Client: The target is a DUF3168 domain-containing protein from Actinomycetaceae, possibly just one domain of it. Its sequence is: MTPEEILIKALADGLRLRVSGDVPATRPDAFVTVERTGGAQTRFLDHGTYAVQVWAKSRANAGKLAQTVASYITNQLPTENAHIGRSTVESLYHFPDPDSPLERYQLTVSAVITLS

My starting design, a 94-residue minibinder, is: MAKKLILRYRDSNDNKFEIEIDEKGKVLKSSGKYTNLSELYEILEALLRANLGNIVTISKKDGTSILIKGVKKGDIYEVHAIEIDKEEAEDFIN

Predicted starting complex, target first:
Amino acid sequence: MTPEEILIKALADGLRLRVSGDVPATRPDAFVTVERTGGAQTRFLDHGTYAVQVWAKSRANAGKLAQTVASYITNQLPTENAHIGRSTVESLYHFPDPDSPLERYQLTVSAVITLS
Amino acid sequence: MAKKLILRYRDSNDNKFEIEIDEKGKVLKSSGKYTNLSELYEILEALLRANLGNIVTISKKDGTSILIKGVKKGDIYEVHAIEIDKEEAEDFIN
């Protein structure tokens, strides 16, 4: 599994939400997308930066869910996943998609993940 | 108490070892090359002292470290151990 796939699976398992790399063809009322946007990789570790987008039916719901996702990434994700070390939320902001009926928030996440 | 432990170890040369142990210490499965028995015992000893989700390191004389992390998923205790450079192990923690 790639580091991005490890993060997607870990978030899906811990949050009990639909989490994917691509926006799903059939969109649930709330879901999360994950994309690796940068970072360095060594022989042993991936020091990736990720865009974690949180989608929901209203701005209030998307914002509340984004706070929940941010708390999970910071406080629980490393303790529940053997491959994931330090993970931090570098930013969290409203990031609307004018072409979507759903509201969206974006988290910028840094995570250190062991290479398998 | 977990019903079994799964240890996955990767050395610095990308040699991989996996062992599955039941609650009584009996080996249920193993695969890969068994590289160093004393390292295996050090890993298992470190697990007994680690809190869930915490990272334990064992420093080696050659400048590498064994980075060890265990988590519990249901009745299974999953352990990931990787031999990496000491400086890089610190990046994983910080």
């Amino acid at each position: 599994m790639t580091p991005e796939e490890i993060l997607i699976k870990a978030l899906a398992d811990g949050l009990r939400l639909r989490v994917s790399g691509d926006v799903p063809a059939t969109r649930p009322d709330a879901f999360v997308t994950v994309e690796r946007t940068g970072g360095a990789q060594t022989r042993f570790l991936d020091h990736g930066t990720y865009a974690v987008q949180v989608w929901a039916k209203s701005r209030a719901n998307a914002g509340k869910l984004a706070q929940t996702v941010a708390s999970y990434i910071t406080n629980q994700l490393p303790t529940e996943n053997a491959h994931i070390g330090r993970s931090t939320v570098e930013s969290l902001y409203h990031f609307p998609d004018p072409d979507s009926p759903l509201e969206r928030y974006q988290l910028t996440v840094s995570a250190v993940i062991t290479l398998s | 108490m977990a019903k079994k432990l799964i240890l996955r170890y990767r050395d610095s040369n990308d040699n991989k070892f996996e062992i599955e142990i039941d609650e009584k210490g009996k080996v249920l499965k193993s695969s890969g090359k068994y590289t160093n028995l004393s390292e295996l015992y050090e890993i298992l000893e470190a697990l007994l002292r680690a809190n869930l989700g915490n990272i334990v390191t064992i420093s080696k004389k050659d400048g590498t470290s064994i980075l060890i992390k265990g988590v519990k998923k249901g009745d299974i205790y999953e352990v990931h151990a990787i031999e990496i450079d000491k400086e890089e192990a610190e990046d994983f923690i910080n």

What is the site like?

Consultant: It combines strands, neighbouring loops and a short stretch of helix. The starting design has no reliable placement on the target. Every structure and outcome here comes from prediction, with no binding measurements behind it.

Client: If K16H, H80T and F92Q were adopted in the binder, would they be worth keeping?

Consultant: No, predicted binding declines. The edits remove a positive charge from strand 2, shrink a side chain on strand 6 and make an aromatic position in helix 2 polar. Neither version settles on the target, so no contact explains the decline.

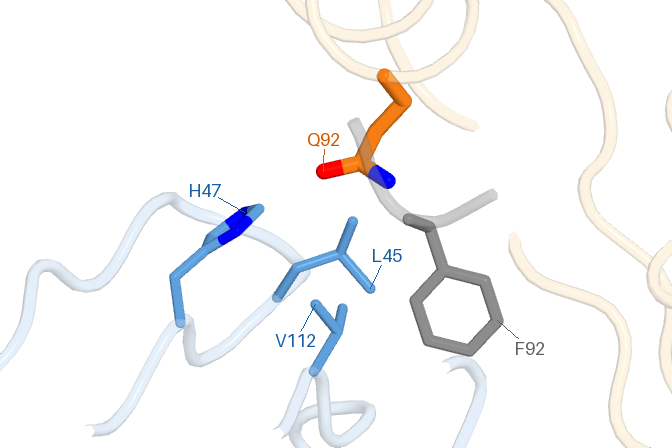
F92Q near target L45, H47 and V112, with the old binder overlaid on the new pose, the old side chain gray, the new one orange and target residues blue. Only one of the repeated predictions is pictured each time, with dashes for its possible hydrogen bonds; the discussion ignores those that don't recur across predictions.

Client: Do E83L and F92I improve binding, or are they a liability?

Consultant: They are a predicted liability. Strand 6 trades an acid for a hydrophobic side chain, and helix 2 trades a flat ring for a branched one. The placement remains uncertain.

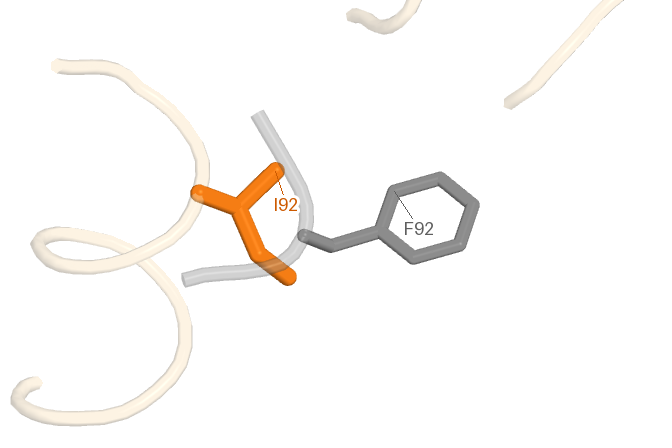
F92I, with the old binder overlaid on the new pose and no target residue near enough to draw.

Client: Indicate whether R10L with E88N raises, lowers or preserves binding.

Consultant: The pair lowers predicted binding. Strand 1 loses a long hydrogen-bond donor, and helix 2 gets a shorter, neutral side chain. Without a dependable pose, I can't say which matters.

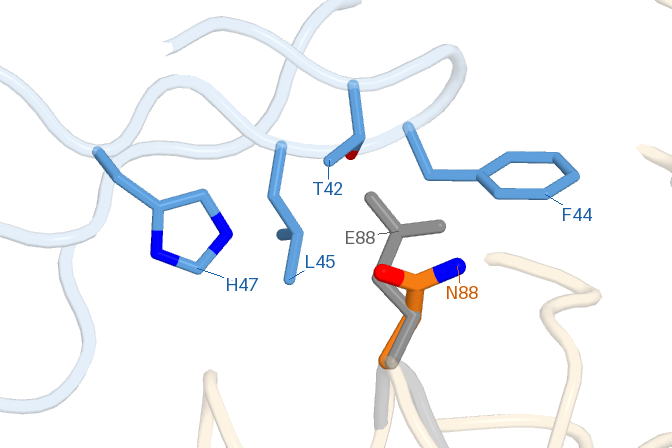
E88N beside target T42, F44, L45 and H47.

Client: Tell me whether the design with H80E and E88Q gains or loses affinity.

Consultant: It is expected to lose affinity. In effect, a negative charge moves from helix 2 to strand 6, and still no clear interface forms.

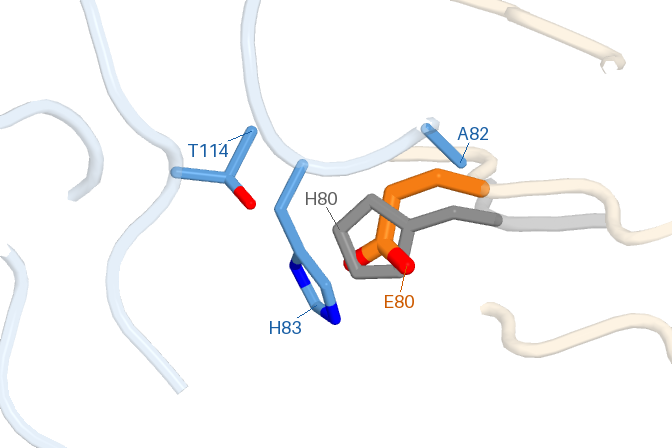
H80E beside target A82, H83 and T114.

Client: Would K73L alone be worth keeping?

Consultant: No, computed binding declines. Leucine replaces a charged residue on strand 5. That could help against a nonpolar patch, but there are no trustworthy contacts before or after.

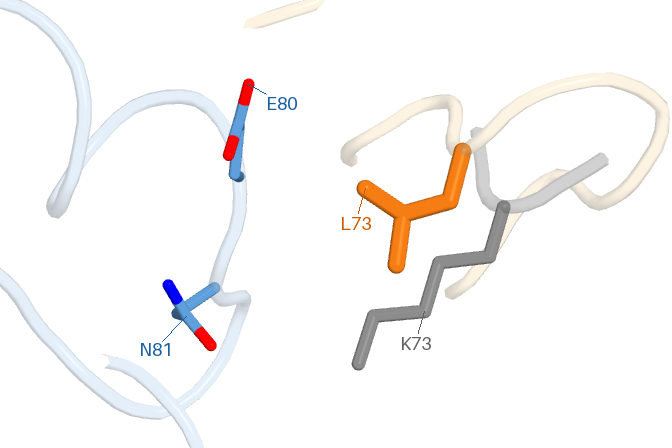
K73L near target E80 and N81.

Client: Are N13D and K69L an improvement or a liability?

Consultant: A liability, by prediction. A binder loop gains an acid, and strand 5 loses an amine that could donate hydrogen bonds. The pose is too uncertain to blame either edit.

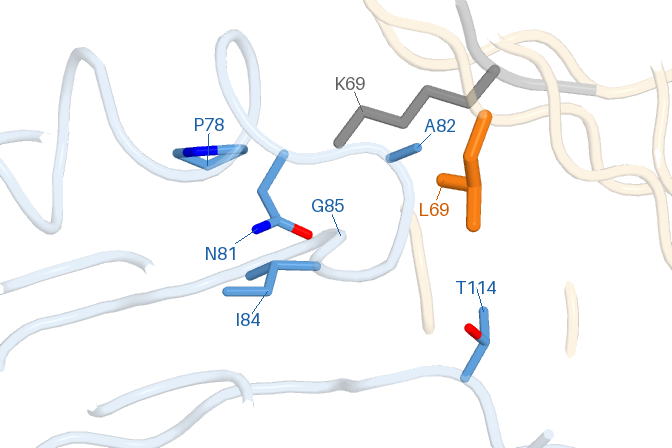
K69L near target P78, N81, A82 and I84.

Client: Do K16R, E88N and F92Y together raise, lower or preserve binding?

Consultant: They lower modelled binding. Strand 2 keeps its positive charge, while helix 2 loses an acid and gains a hydroxyl on its ring. The binder still finds no definite position.

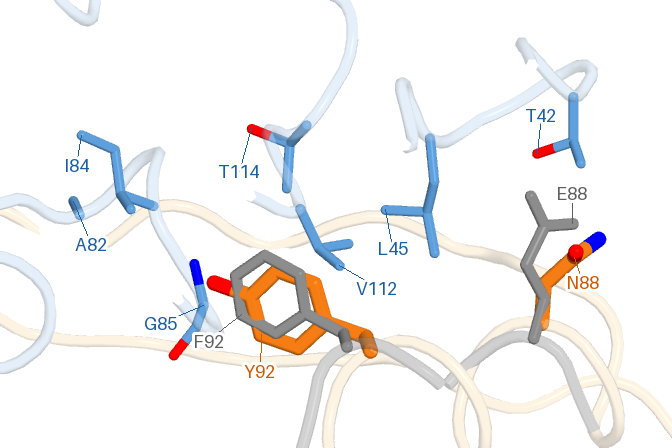
F92Y and E88N among target T42, L45, I84, V112 and T114.

Client: Does the design with V71K, E88L and F92M gain or lose affinity?

Consultant: It loses predicted affinity. A small hydrophobic residue on strand 5 becomes long and charged, and helix 2 receives two flexible nonpolar side chains. Again, there are no reliable contacts to interpret.

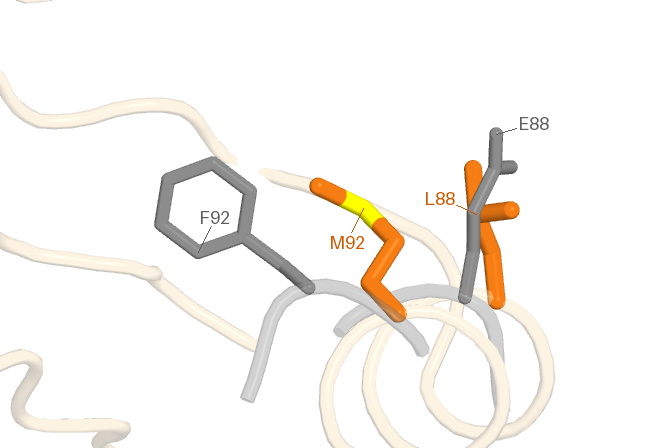
F92M and E88L, with the old binder overlaid on the new pose and no target residue within drawing range.

Client: If K69R and E83Q were adopted, would they be worth keeping?

Consultant: Not especially; predicted binding barely changes. There is now a pose to read, though. On strand 5, binder R69 hydrogen-bonds to the backbone of target P78, N81 and I84, which suits a long donor reaching toward carbonyl oxygens. Binder Q83 only grazes target F44. These contacts bring no clear advantage, so the start remains the running best.

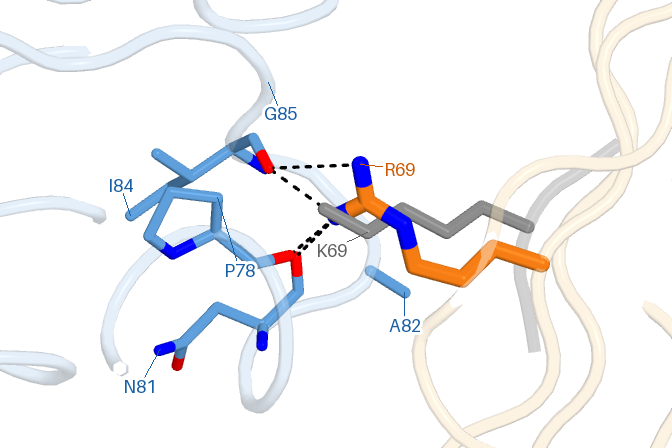
K69R with target P78, N81, A82, I84 and G85.

Client: Do R10K and F92L help binding or hurt it?

Consultant: They are predicted to hurt it. Both look conservative, but lysine has fewer donor groups than arginine, and leucine lacks phenylalanine's broad face. With no settled pose, the cause is unclear.

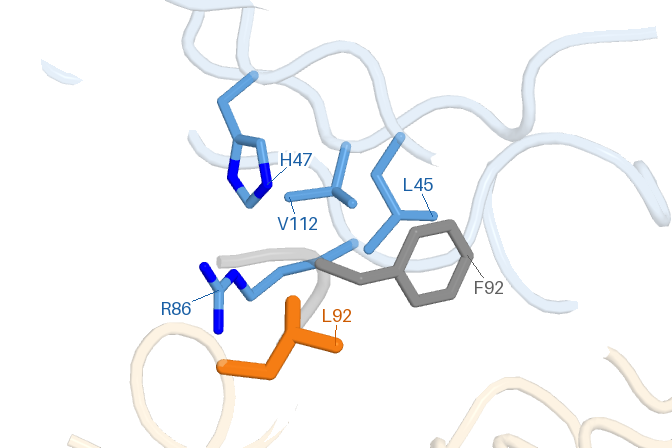
F92L near target L45, H47, R86 and V112, with the old binder overlaid on the new pose.

Client: Indicate what I84L and N94Q do to binding.

Consultant: They lower it in the prediction. One shifts a side-chain branch on strand 6, and the other lengthens the binder's last residue. Neither this design nor the start docks convincingly.

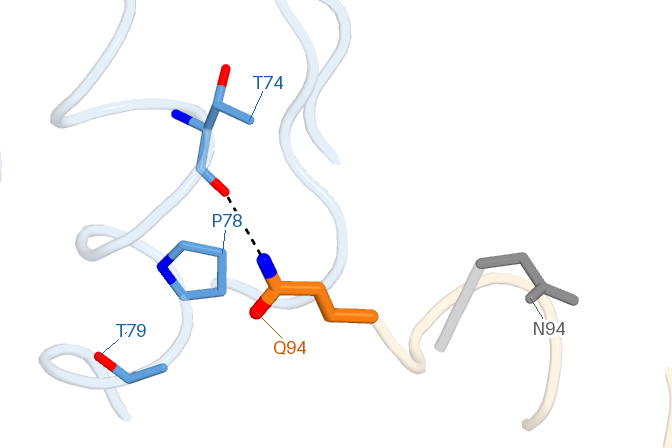
N94Q near target T74, P78 and T79, with the old binder overlaid on the new pose.

Client: Tell me whether the H80L design gains or loses affinity.

Consultant: It gains a great deal of predicted affinity and becomes the running best. Where the histidine version had no dependable placement, binder L80 on strand 6 rests against target A82, H83 and T114.

This is a lone edit, so it earns the credit. Leucine probably suits the methyl groups and ring face there, and it can be buried without needing a hydrogen-bond partner. The poorer designs with threonine or glutamate at this position fit that reading, although both carried other edits.

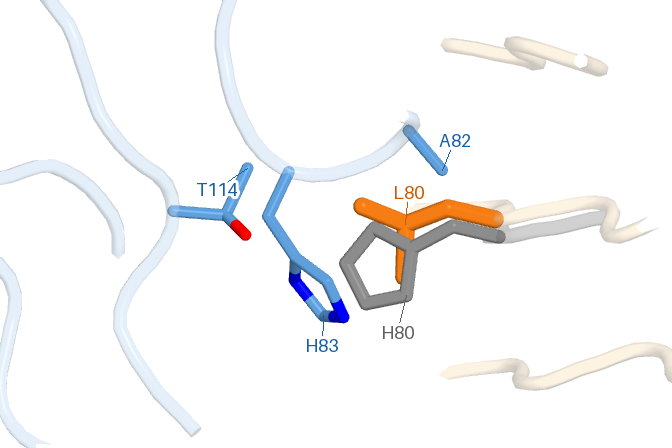
H80L with target A82, H83 and T114.

Client: On top of H80L, would N13E be worth keeping?

Consultant: Not especially; computed binding is about the same, so N13 stays. This binder loop position only brushes target R43, whether it holds asparagine or glutamate. An acid near an arginine suggests a salt bridge, but none appears.

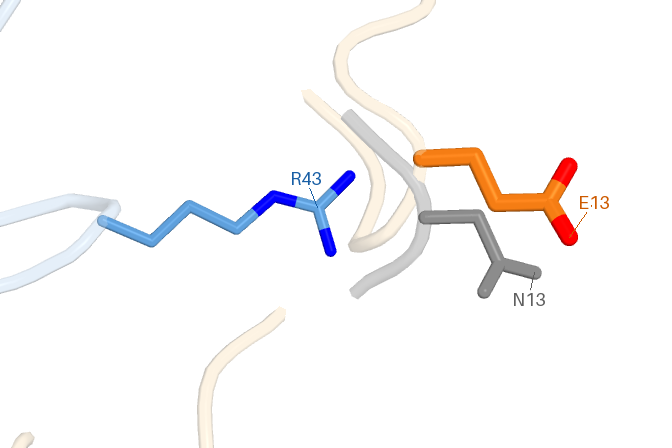
N13E beside target R43.

Client: Do E83V, I84M and D85P improve binding, or are they a liability?

Consultant: They improve predicted binding greatly, and all three join the running best. They sit in a row on strand 6. Binder V83 makes only the glancing contact with target F44 that glutamate did. Binder I84 already lay against F44, and M84 keeps that contact while also reaching target L45. Binder D85 had no consistent contact, whereas P85 leans on F44.

Elsewhere, binder E88 now meets F44 too, and the backbone hydrogen bond between binder S12 and target R43 disappears. My inference is that removing two acids and wrapping F44 and L45 in nonpolar surface outweighs that loss. No edit can be credited individually.

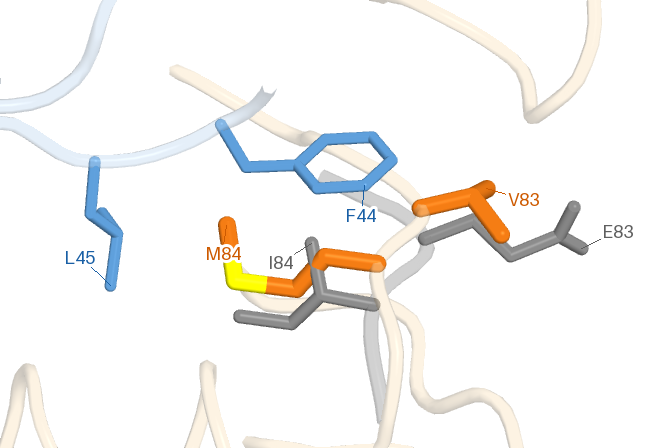
I84M and E83V with target F44 and L45.

Client: Do V71Y and F92Y raise, lower or preserve binding?

Consultant: They lower predicted binding sharply, and neither is kept. On strand 5, binder V71 fits against target E80, N81 and A82, while the larger tyrosine touches only A82.

In helix 2, binder F92 nestles among target L45, H83, I84, G85, V112 and T114, and its backbone hydrogen-bonds to that of target R86. Y92 retains most of this and adds hydrogen bonds to the backbone of target A82 and I84, but it loses H83. Binder L80 also loses target T114, though binder S12 regains its bond to target R43.

The extra bulk may disturb a close fit, and the added hydrogen bonds evidently don't compensate. Either tyrosine, or both, could be responsible.

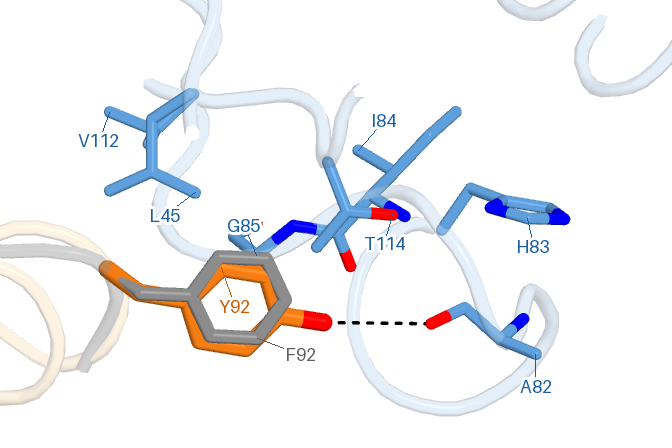
F92Y among target L45, A82, H83, I84, G85, V112 and T114.

Client: Does the design with Y34L and G53P gain or lose affinity?

Consultant: It gains predicted affinity, and both edits are carried forward. They lie in binder loops, and neither position touches the target consistently before or after. The one contact change is the loss of a hydrogen bond from binder K16 to the backbone of target S116, so the contacts don't explain the gain. Proline may stiffen its loop, but that is conjecture.

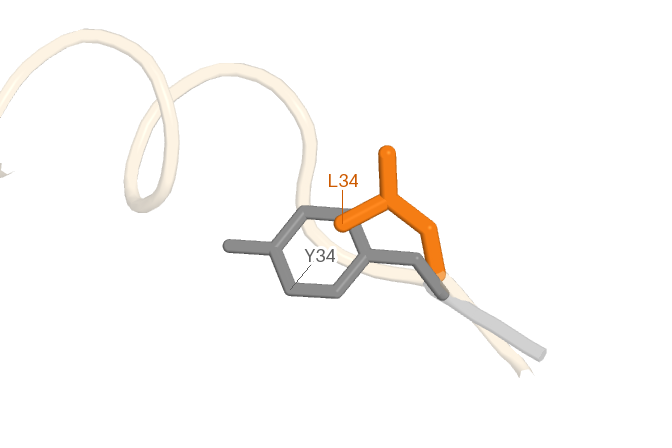
Y34L, with no target residue close enough to draw.

Client: Which design is best overall?

Consultant: That last one, with Y34L, G53P, H80L, E83V, I84M and D85P. It is predicted to bind far better than the start, with a confidently modelled interface. Its sequence is: MAKKLILRYRDSNDNKFEIEIDEKGKVLKSSGKLTNLSELYEILEALLRANLPNIVTISKKDGTSILIKGVKKGDIYEVLAIVMPKEEAEDFIN

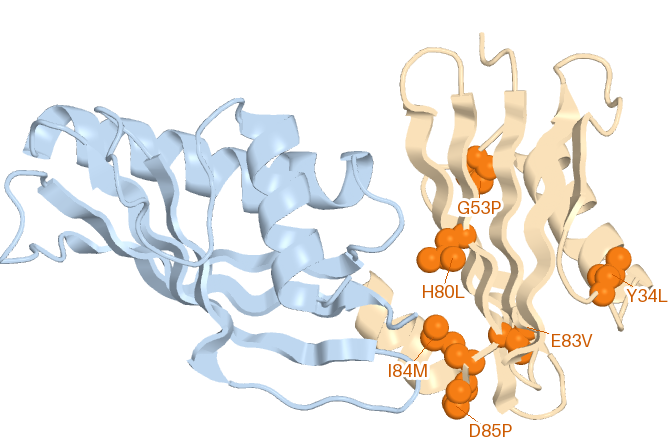
The whole final complex, with the target pale blue, the binder pale orange and side chains that differ from the start as orange spheres.

Client: What does this target want from a binder?

Consultant: The predictions favor close nonpolar packing, flanked by hydrogen bonds to the target's backbone. The clearest case is leucine at binder position 80, against target A82, H83 and T114, with binder I82 also covering T114. Binder M84 and P85 supply nonpolar cover for target F44, with M84 extending to L45. A phenylalanine at binder 92 spans target L45, H83 to G85, V112 and T114, and a compact valine at 71 fits target E80 to A82.

Among the polar positions, binder 69 suits a long donor: its lysine bonds to the backbone of target P78, N81 and I84, as arginine also could. Binder R10 bonds to the backbone of target L115. Binder E88 bonds to target T42 and lies against F44, while binder D91 rests on target H47.

The predictions argue against polar residues at binder 80 and against tyrosines at 71 and 92 together. Every design that replaced binder E88 or F92 fared worse, though always with other edits present, so those two are best left alone. They also give little reason to add a charge or hydrogen bond where it costs packing.